# An antibody Fv against a Thermoprotei MoaD/ThiS family protein

Target, the MoaD/ThiS family protein: MIRLHGILREESNTRELIVEGRCLTEVIEKLPESVRKVIMKYSQYLLILVNGKRVYDLTAVLEDNDIVDMIPPAGGGIL

Starting Fv: VH: QVQLQETGGGLVQPGGSMKISCVTSGFSLSNSFMSWVRQSPGKGLEWVAEIISYEDIETTYYAPSVKGRFTVSRDDSQNMVYLQMNNLRAEDTGIYYCAQDLGNGYIFAYWGQGTTVTVSS VL: DIVLTQTPLTLPVSPGQRATISCRASQSLKTSLGTYLNWYQQKPGQPPKLLVHAVSNLASGVPARFSGSGSGTDFTLTIHPVEPEDFATYYCQQGSRLPATFGGGTKLEIK

Modelled complex:
């Protein structure tokens, strides 16, 4: 399951999706284009958690019941 | 304005415990990525622990050198981040900073002034 | 853990000159999301101050005389021209792999 947070949720009009795939690269390719475009727009700033753990390698193997959280930049900081 | 201030450092014997605090303001602690980073002459700058909070998500990470001995936590109502340090060792001596990470690559944009922890007999 | 090796350890320069500080990572810092190599300045008695994030992005309020570059395992921070207030210690730091790690520092000194 993929969960979208904050501005990702707002711009995609999607809170969560169930998508099958061996890794995040495959999962992202299977997303609706409107959702995938929002994810790609913010990709450099995105925090991705798999079962609560930071992931930077989108080719890492996923398991069937993995929970993926996609989190936009947070806090009061502006770069 | 993001402001961070550490308190609670001092002298402690090896094997002892200490809890240090970070008072936060200027942002929502419940939607933040906070880290502890320490600095010592022997090991330089070293990332210690992180608490990520966003909506219904809360998760923590620890450097291998402190995992199992240190616990990071928060109290949103008090705007506080804590680091509970148990079974302290001489190599844990240093200046402890709380820092705000922007959530994509451990980009420590805001730092407190630090509090000194000294582990000595 | 990723080891960041900074060179030189100490860099004597005169104001107005170019300073170039190198950071070498023990493995590639490239990720699917970006390359997270950051640079900090630290003066005595102060916390580190973020200068550059994600290789080449200047933090807010950092003068244009600072620039970062590099890729993969090899990165540089350049200061040109060096100003009197730039004499400090500079650290690279990676956030591409857990745990985040820092370089040993480069002390920029007046020549």
């Amino acid at each position: 399951m993929i969960r979208l947070h904050g501005i990702l949720r707002e711009e995609s009009n999607t809170r969560e999706l169930i998508v099958e795939g061996r890794c995040l690269t495959e999962v992202i390719e299977k997303l609706p284009e409107s959702v995938r475009k929002v994810i790609m727009k913010y990709s450099q700033y995105l925090l991705i958690l798999v079962n609560g753990k930071r992931v930077y390698d989108l080719t890492a193997v996923l398991e069937d019941n993995d929970i993926v959280d996609m989190i936009p930049p947070a806090g009061g900081g502006i770069l | 304005q993001v402001q961070l201030q550490e308190t609670g450092g001092g002298l402690v014997q090896p094997g002892g415990s200490m809890k240090i605090s970070c008072v936060t303001s200027g942002f929502s602690l419940s939607n933040s990525f906070m880290s502890w980073v320490r600095q010592s002459p022997g090991k330089g700058l070293e990332w210690v622990a992180e608490i990520i909070s966003y909506e219904d998500i809360e998760t923590t990470y620890y450097a291998p050198s402190v995992k199992g001995r240190f616990t990071v936590s928060r109290d949103d109502s008090q705007n506080m981040v804590y680091l509970q340090m148990n079974n302290l060792r001489a190599e844990d001596t240093g200046i402890y900073y709380c820092a705000q990470d922007l959530g994509n690559g451990y980009i420590f944009a805001y730092w407190g002034q630090g509090t000194t922890v000294t582990v000595s007999s | 853990d990723i080891v960041l090796t900074q060179t030189p350890l100490t860099l004597p320069v005169s104001p107005g000159q170019r300073a170039t500080i190198s950071c070498r990572a023990s493995q590639s810092l490239k990720t699917s999301l970006g390359t997270y190599l950051n640079w900090y300045q630290q003066k005595p008695g102060q916390p580190p101050k973020l200068l550059v994030h994600a290789v080449s992005n200047l933090a807010s309020g950092v003068p244009a005389r600072f620039s970062g570059s590099g890729s993969g395992t090899d990165f540089t921070l350049t200061i040109h021209p060096v100003e009197p207030e730039d004499f400090a210690t500079y650290y690279c730091q990676q956030g591409s792999r857990l745990p985040a790690t820092f370089g040993g520092g480069t002390k920029l000194e007046i020549k």

Binder residues carry HC (heavy chain) or LC (light chain), and all others belong to the target. Numbering is sequential along each chain. Every structure and binding effect here is computed, and none is measured.

The site spans a strand surface (His5, Leu47, Ile48, Leu49, Asp69, Ile71), neighbouring helical residues (Arg9, Gln44, Tyr45), the loop carrying Arg54 and Tyr56, and the tail from Ala74 to Leu79. Each design is built on and compared with the reference, the best design so far, initially the starting Fv.

## The strand surface and the Tyr56 loop

Design 1 is HC Phe33Pro/HC Asn104Val. HC Phe33 rests against Leu47, Ile71 and Ala74, and HC Asn104 against Tyr45 and Leu46. With these swaps, the predicted complex is about as tight, so the reference stays. Proline only grazes Leu47, while valine adds Gln44. The aromatic ring may be dispensable, or valine may compensate.

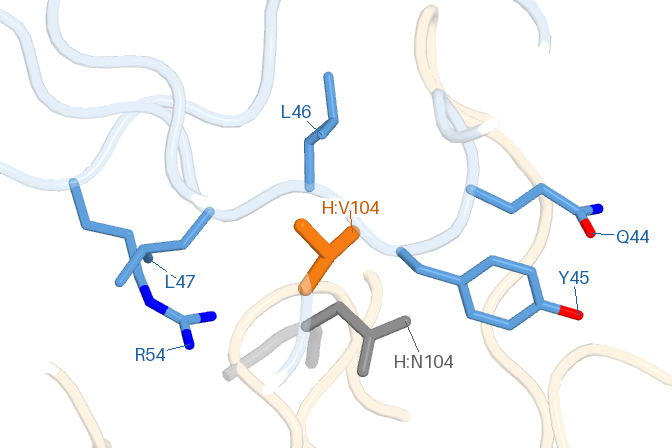
HC Asn104Val, with the old side chain gray, the new one orange, and target Gln44, Tyr45 and Leu46 blue. In every panel, a dashed line is a polar contact in that particular model; only those that persist from model to model count as bonds in the text.

Design 2 is HC Gln100Arg/LC Ser32Trp. The glutamine skims the tail glycines, and the serine hydrogen-bonds to the backbones of Tyr56 and Leu58. The variant is predicted to be affinity-lowering. It cannot be placed reliably on the target, though tryptophan may be too bulky so near the loop.

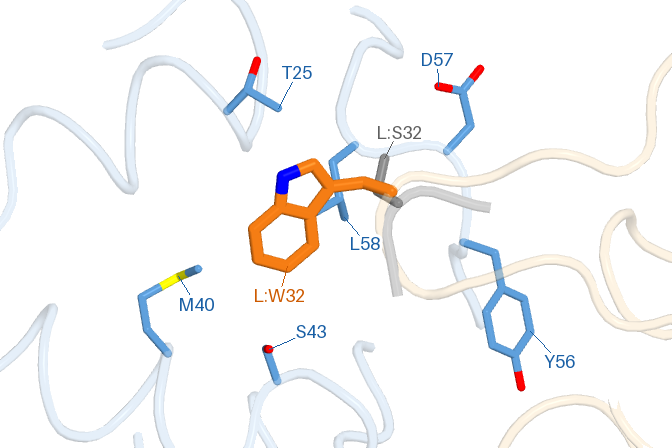
LC Ser32Trp with target Tyr56, Asp57 and Leu58.

Design 3 is HC Ile57Lys/LC Gly95Val. The isoleucine touches His5, Asp69 and Ile71, and the glycine backbone hydrogen-bonds to Tyr56. Against the reference, predicted binding is far worse. No dependable pose emerges. Lysine may suit the strand surface poorly, or valine may crowd Tyr56.

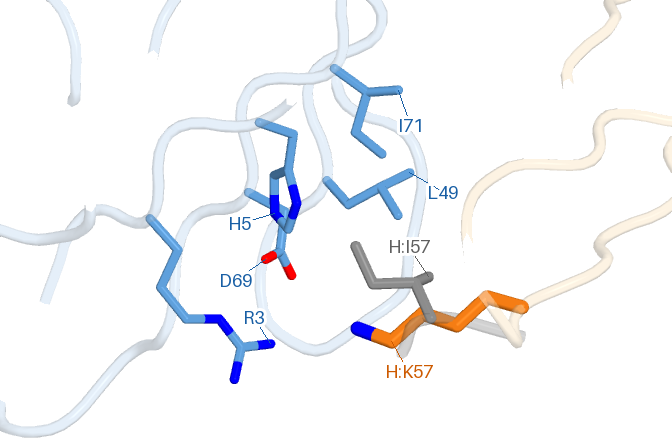
HC Ile57Lys with target His5, Asp69 and Ile71.

Design 4 is HC Gly105Asn/LC Tyr36Leu. Both old residues meet Tyr56, the glycine through a backbone hydrogen bond, and the tyrosine also bonds to the Gln44 backbone. When these swaps are introduced, the modelled complex is weaker. Its geometry is uncertain, but leucine lacks a hydroxyl to keep the Gln44 bond.

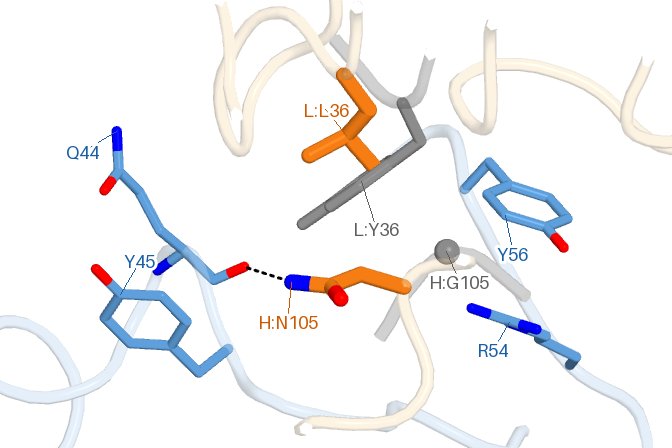
HC Gly105Asn/LC Tyr36Leu with target Gln44, Arg54 and Tyr56.

Design 5, HC Leu102Val/HC Asn104Asp, replaces a leucine lying against Gly77 and Leu79 and the asparagine beside Tyr45 and Leu46. The prediction marks it as affinity-lowering. New contacts are unresolved. Valine may fall short of the tail, or aspartate may be costly to bury.

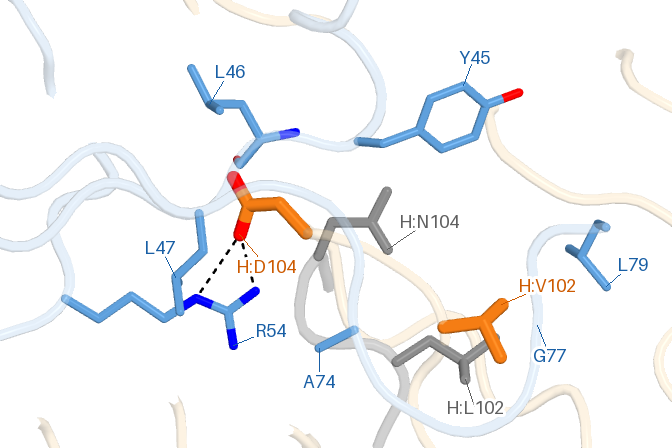
HC Leu102Val/HC Asn104Asp with target Tyr45, Leu46, Gly77 and Leu79.

Design 6 is HC Ile57Tyr/LC Leu33Asn. The isoleucine sits on His5, Asp69 and Ile71, and the leucine on Ile48. Its computed binding is far worse than the reference's. Without a reliable pose, crowding by tyrosine and lost hydrophobic contact with Ile48 both remain plausible.

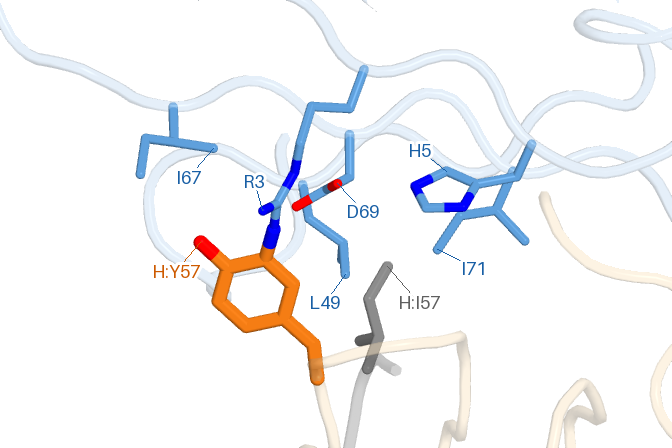
HC Ile57Tyr with target His5, Asp69 and Ile71.

Design 7 is HC Tyr54Trp/HC Asn104Trp. The tyrosine covers His5, Gly6, Ile71, Pro72 and Ala74, while the asparagine meets Tyr45 and Leu46. With both swaps, the complex is predicted to be about as tight. HC Trp104 reaches Ile48, Val55, Tyr56 and Leu58, and HC Trp54 hydrogen-bonds to His5. However, HC Glu55 loses its bonds to His5 and Gly6, perhaps cancelling the gain. Neither swap is kept.

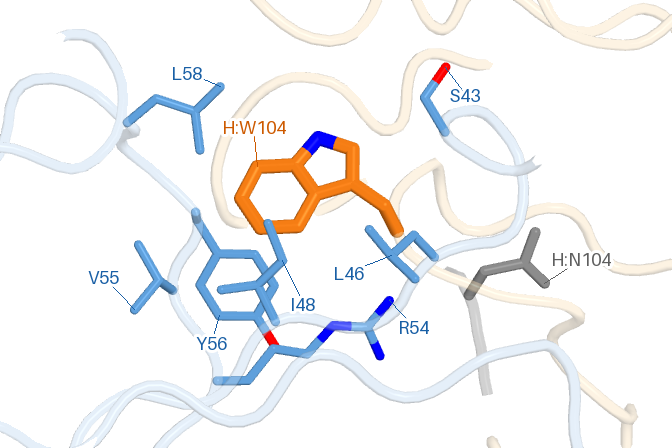
HC Asn104Trp with target Ile48, Val55, Tyr56 and Leu58.

## Around Arg54 and Ile48

Design 8 is HC Ile52Gln/LC Tyr36Gln. The isoleucine contacts Leu47 and Arg54, and the tyrosine Gln44 and Tyr56. The variant is computed to be affinity-lowering. Its placement is uncertain, but flexible, polar glutamines probably replace this packing poorly.

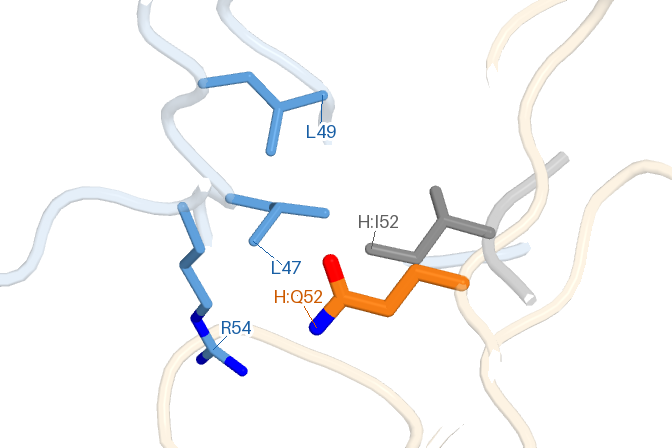
HC Ile52Gln with target Leu47, Leu49 and Arg54.

Design 9, HC Gln100Tyr/HC Gly105Leu, changes the glutamine skimming the tail and the glycine bonded to Tyr56. Compared with the reference, its predicted binding is worse. There is no trustworthy pose to explain this, although either larger side chain might distort HC CDR3.

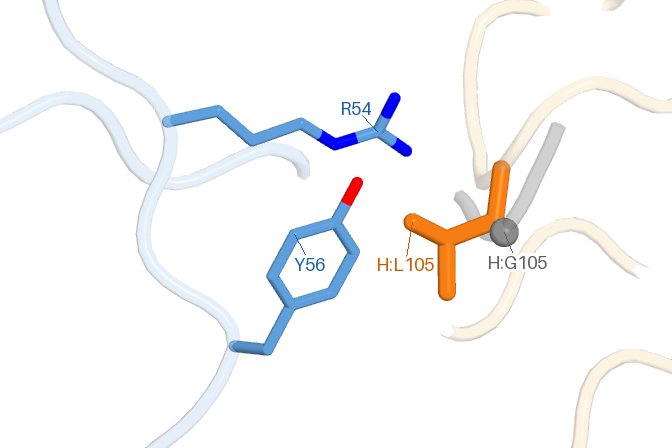
HC Gly105Leu with target Arg54 and Tyr56.

Design 10, HC Gly105Pro/LC Leu33Phe, changes the same glycine and the leucine on Ile48. When the pair is introduced, predicted affinity hardly differs, and the reference stays. Phenylalanine adds Leu58, while proline only brushes Arg54. Tyr56 loses its hydrogen bonds to HC 105 and LC Gly95 and its contact with LC Tyr36, which may offset the added packing.

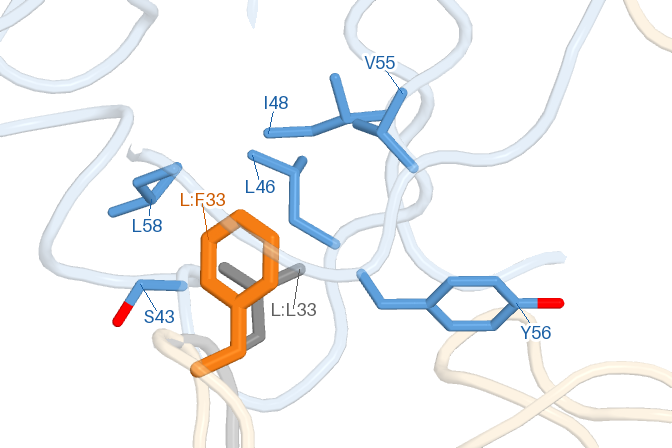
LC Leu33Phe with target Ile48, Tyr56 and Leu58.

Design 11 is HC Glu55Arg/LC Leu33Trp. The glutamate forms a salt bridge with Arg9 and hydrogen bonds with His5 and Gly6, and the leucine touches Ile48. Modelling classes the variant as affinity-lowering. Its contacts are unknown, but arginine could repel Arg9, and tryptophan may be oversized.

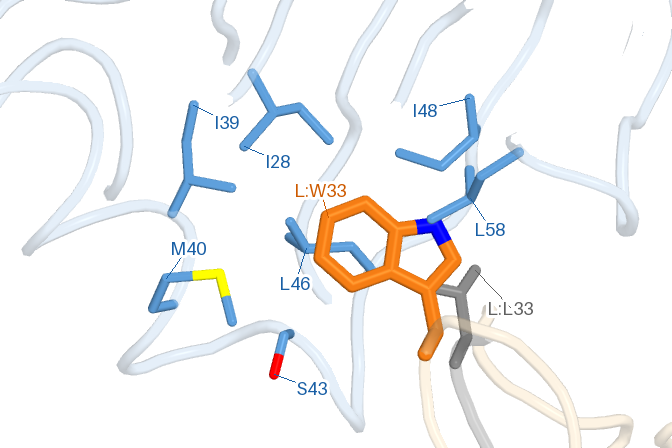
LC Leu33Trp with target Leu46, Ile48 and Leu58.

Design 12, HC Asn104Thr/LC Leu33Phe, replaces the asparagine on Tyr45 and Leu46 and the leucine on Ile48. Its predicted binding is roughly equivalent to that of the reference, which stays. Phenylalanine spreads across Ser43, Ile48, Tyr56 and Leu58, while threonine keeps only Tyr45. Broader contact evidently need not improve the prediction.

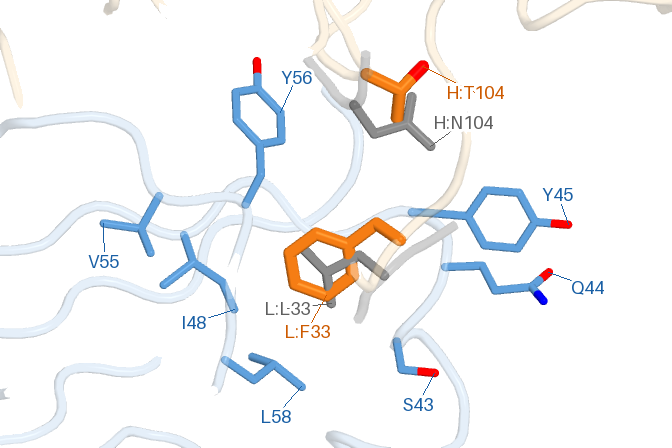
HC Asn104Thr/LC Leu33Phe with target Tyr45, Ile48, Tyr56 and Leu58.

## The tail and the flanks of the site

Design 13 is HC Asn31Gln/HC Tyr110Asn. The asparagine shares a backbone hydrogen bond with Gly75, and the tyrosine lies against Gly77. With these swaps, the modelled complex is about as tight, and neither is kept. Both contacts disappear and glutamine only grazes Ala74, suggesting that these holds on the tail contribute little.

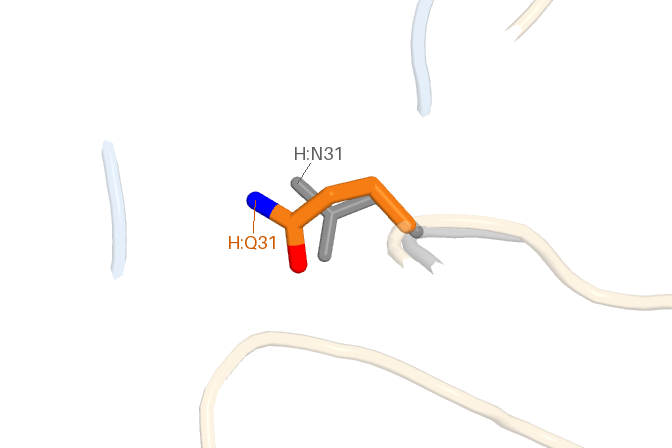
HC Asn31Gln, with no target residue near enough to draw.

Design 14 is HC Asn104Met/LC Ser32Asp. The asparagine touches Tyr45 and Leu46, and the serine bonds to the Tyr56 and Leu58 backbones. The variant is predicted to be affinity-enhancing and becomes the reference. Methionine settles against Leu47 and Tyr56, and aspartate keeps both bonds despite the like charge of nearby Asp57. HC Ile52 also gains Leu49. Better hydrophobic packing is a plausible cause, though neither swap is tested alone.

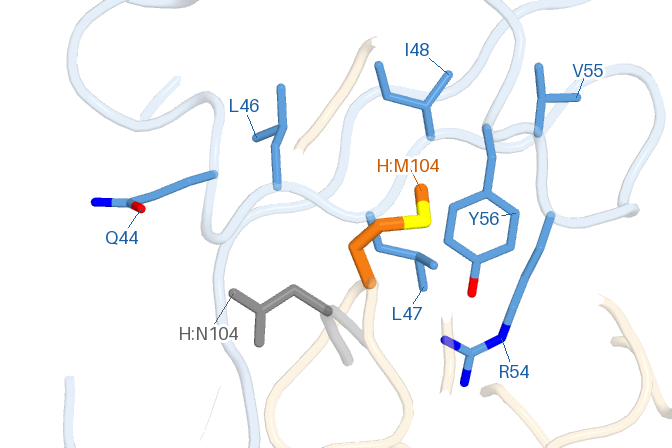
HC Asn104Met with target Leu47, Ile48 and Tyr56.

Design 15 is HC Phe27Ile/HC Phe33Arg. The first ring touches Gly75, and the second Leu47, Ile71 and Ala74. Against the new reference, computed binding is worse. Arginine hydrogen-bonds to the Tyr45, Ile71 and Pro72 backbones, but isoleucine makes no lasting contact, and other contacts with Gly75, Gly76 and Leu49 vanish. The new bonds may not repay those losses and the cost of placing a charge against Leu47.

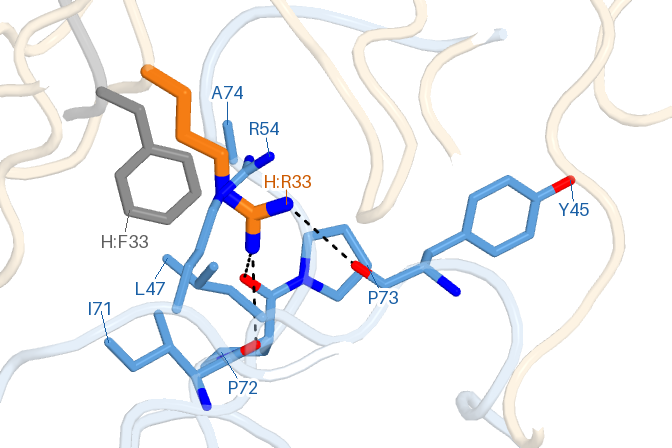
HC Phe33Arg with target Tyr45, Leu47, Ile71 and Pro72.

Design 16 is HC Ile57Val/HC Gly103Met. The isoleucine meets His5, Asp69 and Ile71, and the glycine backbone bonds to Arg54. When both are replaced, the predicted complex is tighter, making this the reference. Valine retains His5 and Asp69, and methionine reaches Leu79. HC Ile107 also gains Leu79, while HC Leu102 adds Ile78 and a backbone bond to Ala74. A hydrophobic cluster around the tail's end may explain the gain.

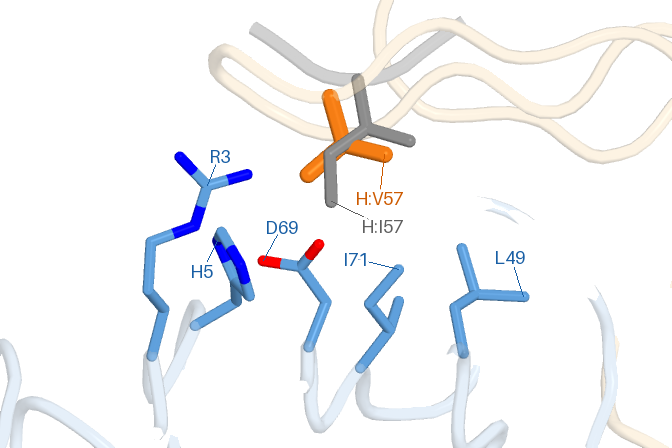
HC Ile57Val with target His5, Asp69 and Ile71.

Design 17 is HC Phe33Gln/HC Leu102Phe. HC Phe33 covers Leu47, Ile71 and Ala74, and HC Leu102 runs along the tail from Ala74 to Leu79. The variant is computed to be affinity-enhancing and becomes the reference. Glutamine keeps Leu47, and the new ring keeps Gly77 and Leu79. Contacts with Ala74, Gly75 and Gly76 are lost, but HC Glu55 gains a salt bridge with Arg15, HC Asp56 a backbone bond to Arg3, and HC Met103 contact with Tyr45. The benefit may come from this wider reseating.

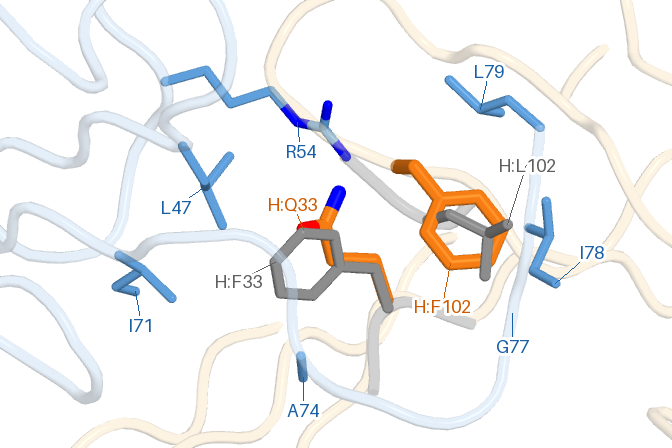
HC Phe33Gln/HC Leu102Phe with target Leu47, Gly77 and Leu79.

Design 18 is LC Asp32Glu/LC Ser96Glu. The aspartate bonds to the backbone on either side of Asp57, and the serine just reaches Tyr56. Against the reference, predicted binding is far worse. No reliable pose results. Extra negative charge near Asp57, or longer side chains beside this loop, may be responsible.

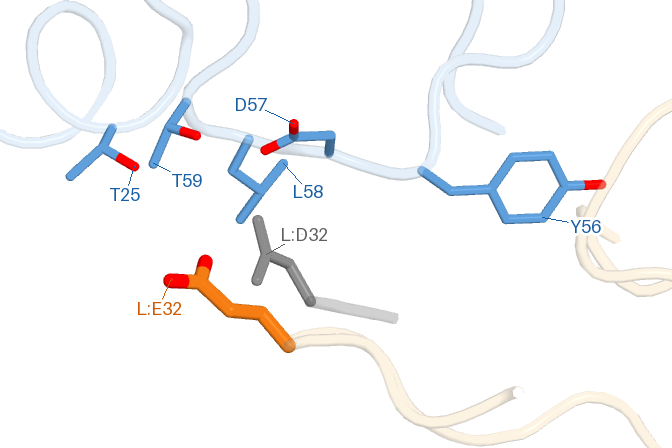
LC Asp32Glu laid onto the reference's pose, with target Tyr56, Asp57 and Leu58.

## The whole interface

The best overall is design 17: VH: QVQLQETGGGLVQPGGSMKISCVTSGFSLSNSQMSWVRQSPGKGLEWVAEIISYEDVETTYYAPSVKGRFTVSRDDSQNMVYLQMNNLRAEDTGIYYCAQDFMMGYIFAYWGQGTTVTVSS VL: DIVLTQTPLTLPVSPGQRATISCRASQSLKTDLGTYLNWYQQKPGQPPKLLVHAVSNLASGVPARFSGSGSGTDFTLTIHPVEPEDFATYYCQQGSRLPATFGGGTKLEIK

It carries HC Phe33Gln/HC Ile57Val/HC Leu102Phe/HC Gly103Met/HC Asn104Met/LC Ser32Asp. Its predicted binding is far better than the starting Fv's, with moderate confidence in the modelled interface.

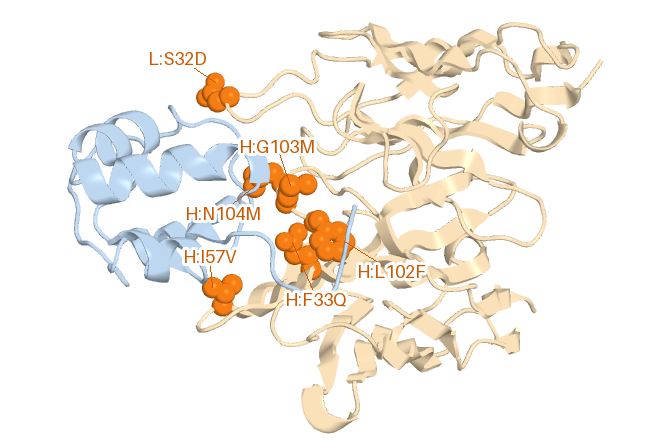
The final complex, with the target pale blue, the binder pale orange and side chains changed from the start as orange spheres.

The predictions favor a hydrophobic HC CDR3, with HC Phe102 and HC Met103 against Leu79, and HC Met104 across Leu47, Ile48 and Tyr56. Acidic residues meet the target's arginines: HC Glu50 and HC Asp101 pair with Arg54, HC Glu55 with Arg9 and Arg15, and HC Asp56 with Arg15. Compact side chains appear to suit HC 57 (nonpolar) and LC 32 (hydrogen-bonding). LC 33 accepts leucine or phenylalanine, and HC 33 needs no ring.

Because every swap comes paired, the cautions are inferences. The predictions favor keeping LC Tyr36, LC Gly95 and HC Gln100. They disfavor arginine at HC 33 or HC 55, lysine or tyrosine at HC 57, aspartate at HC 104, asparagine or leucine at HC 105, and long side chains at LC 32.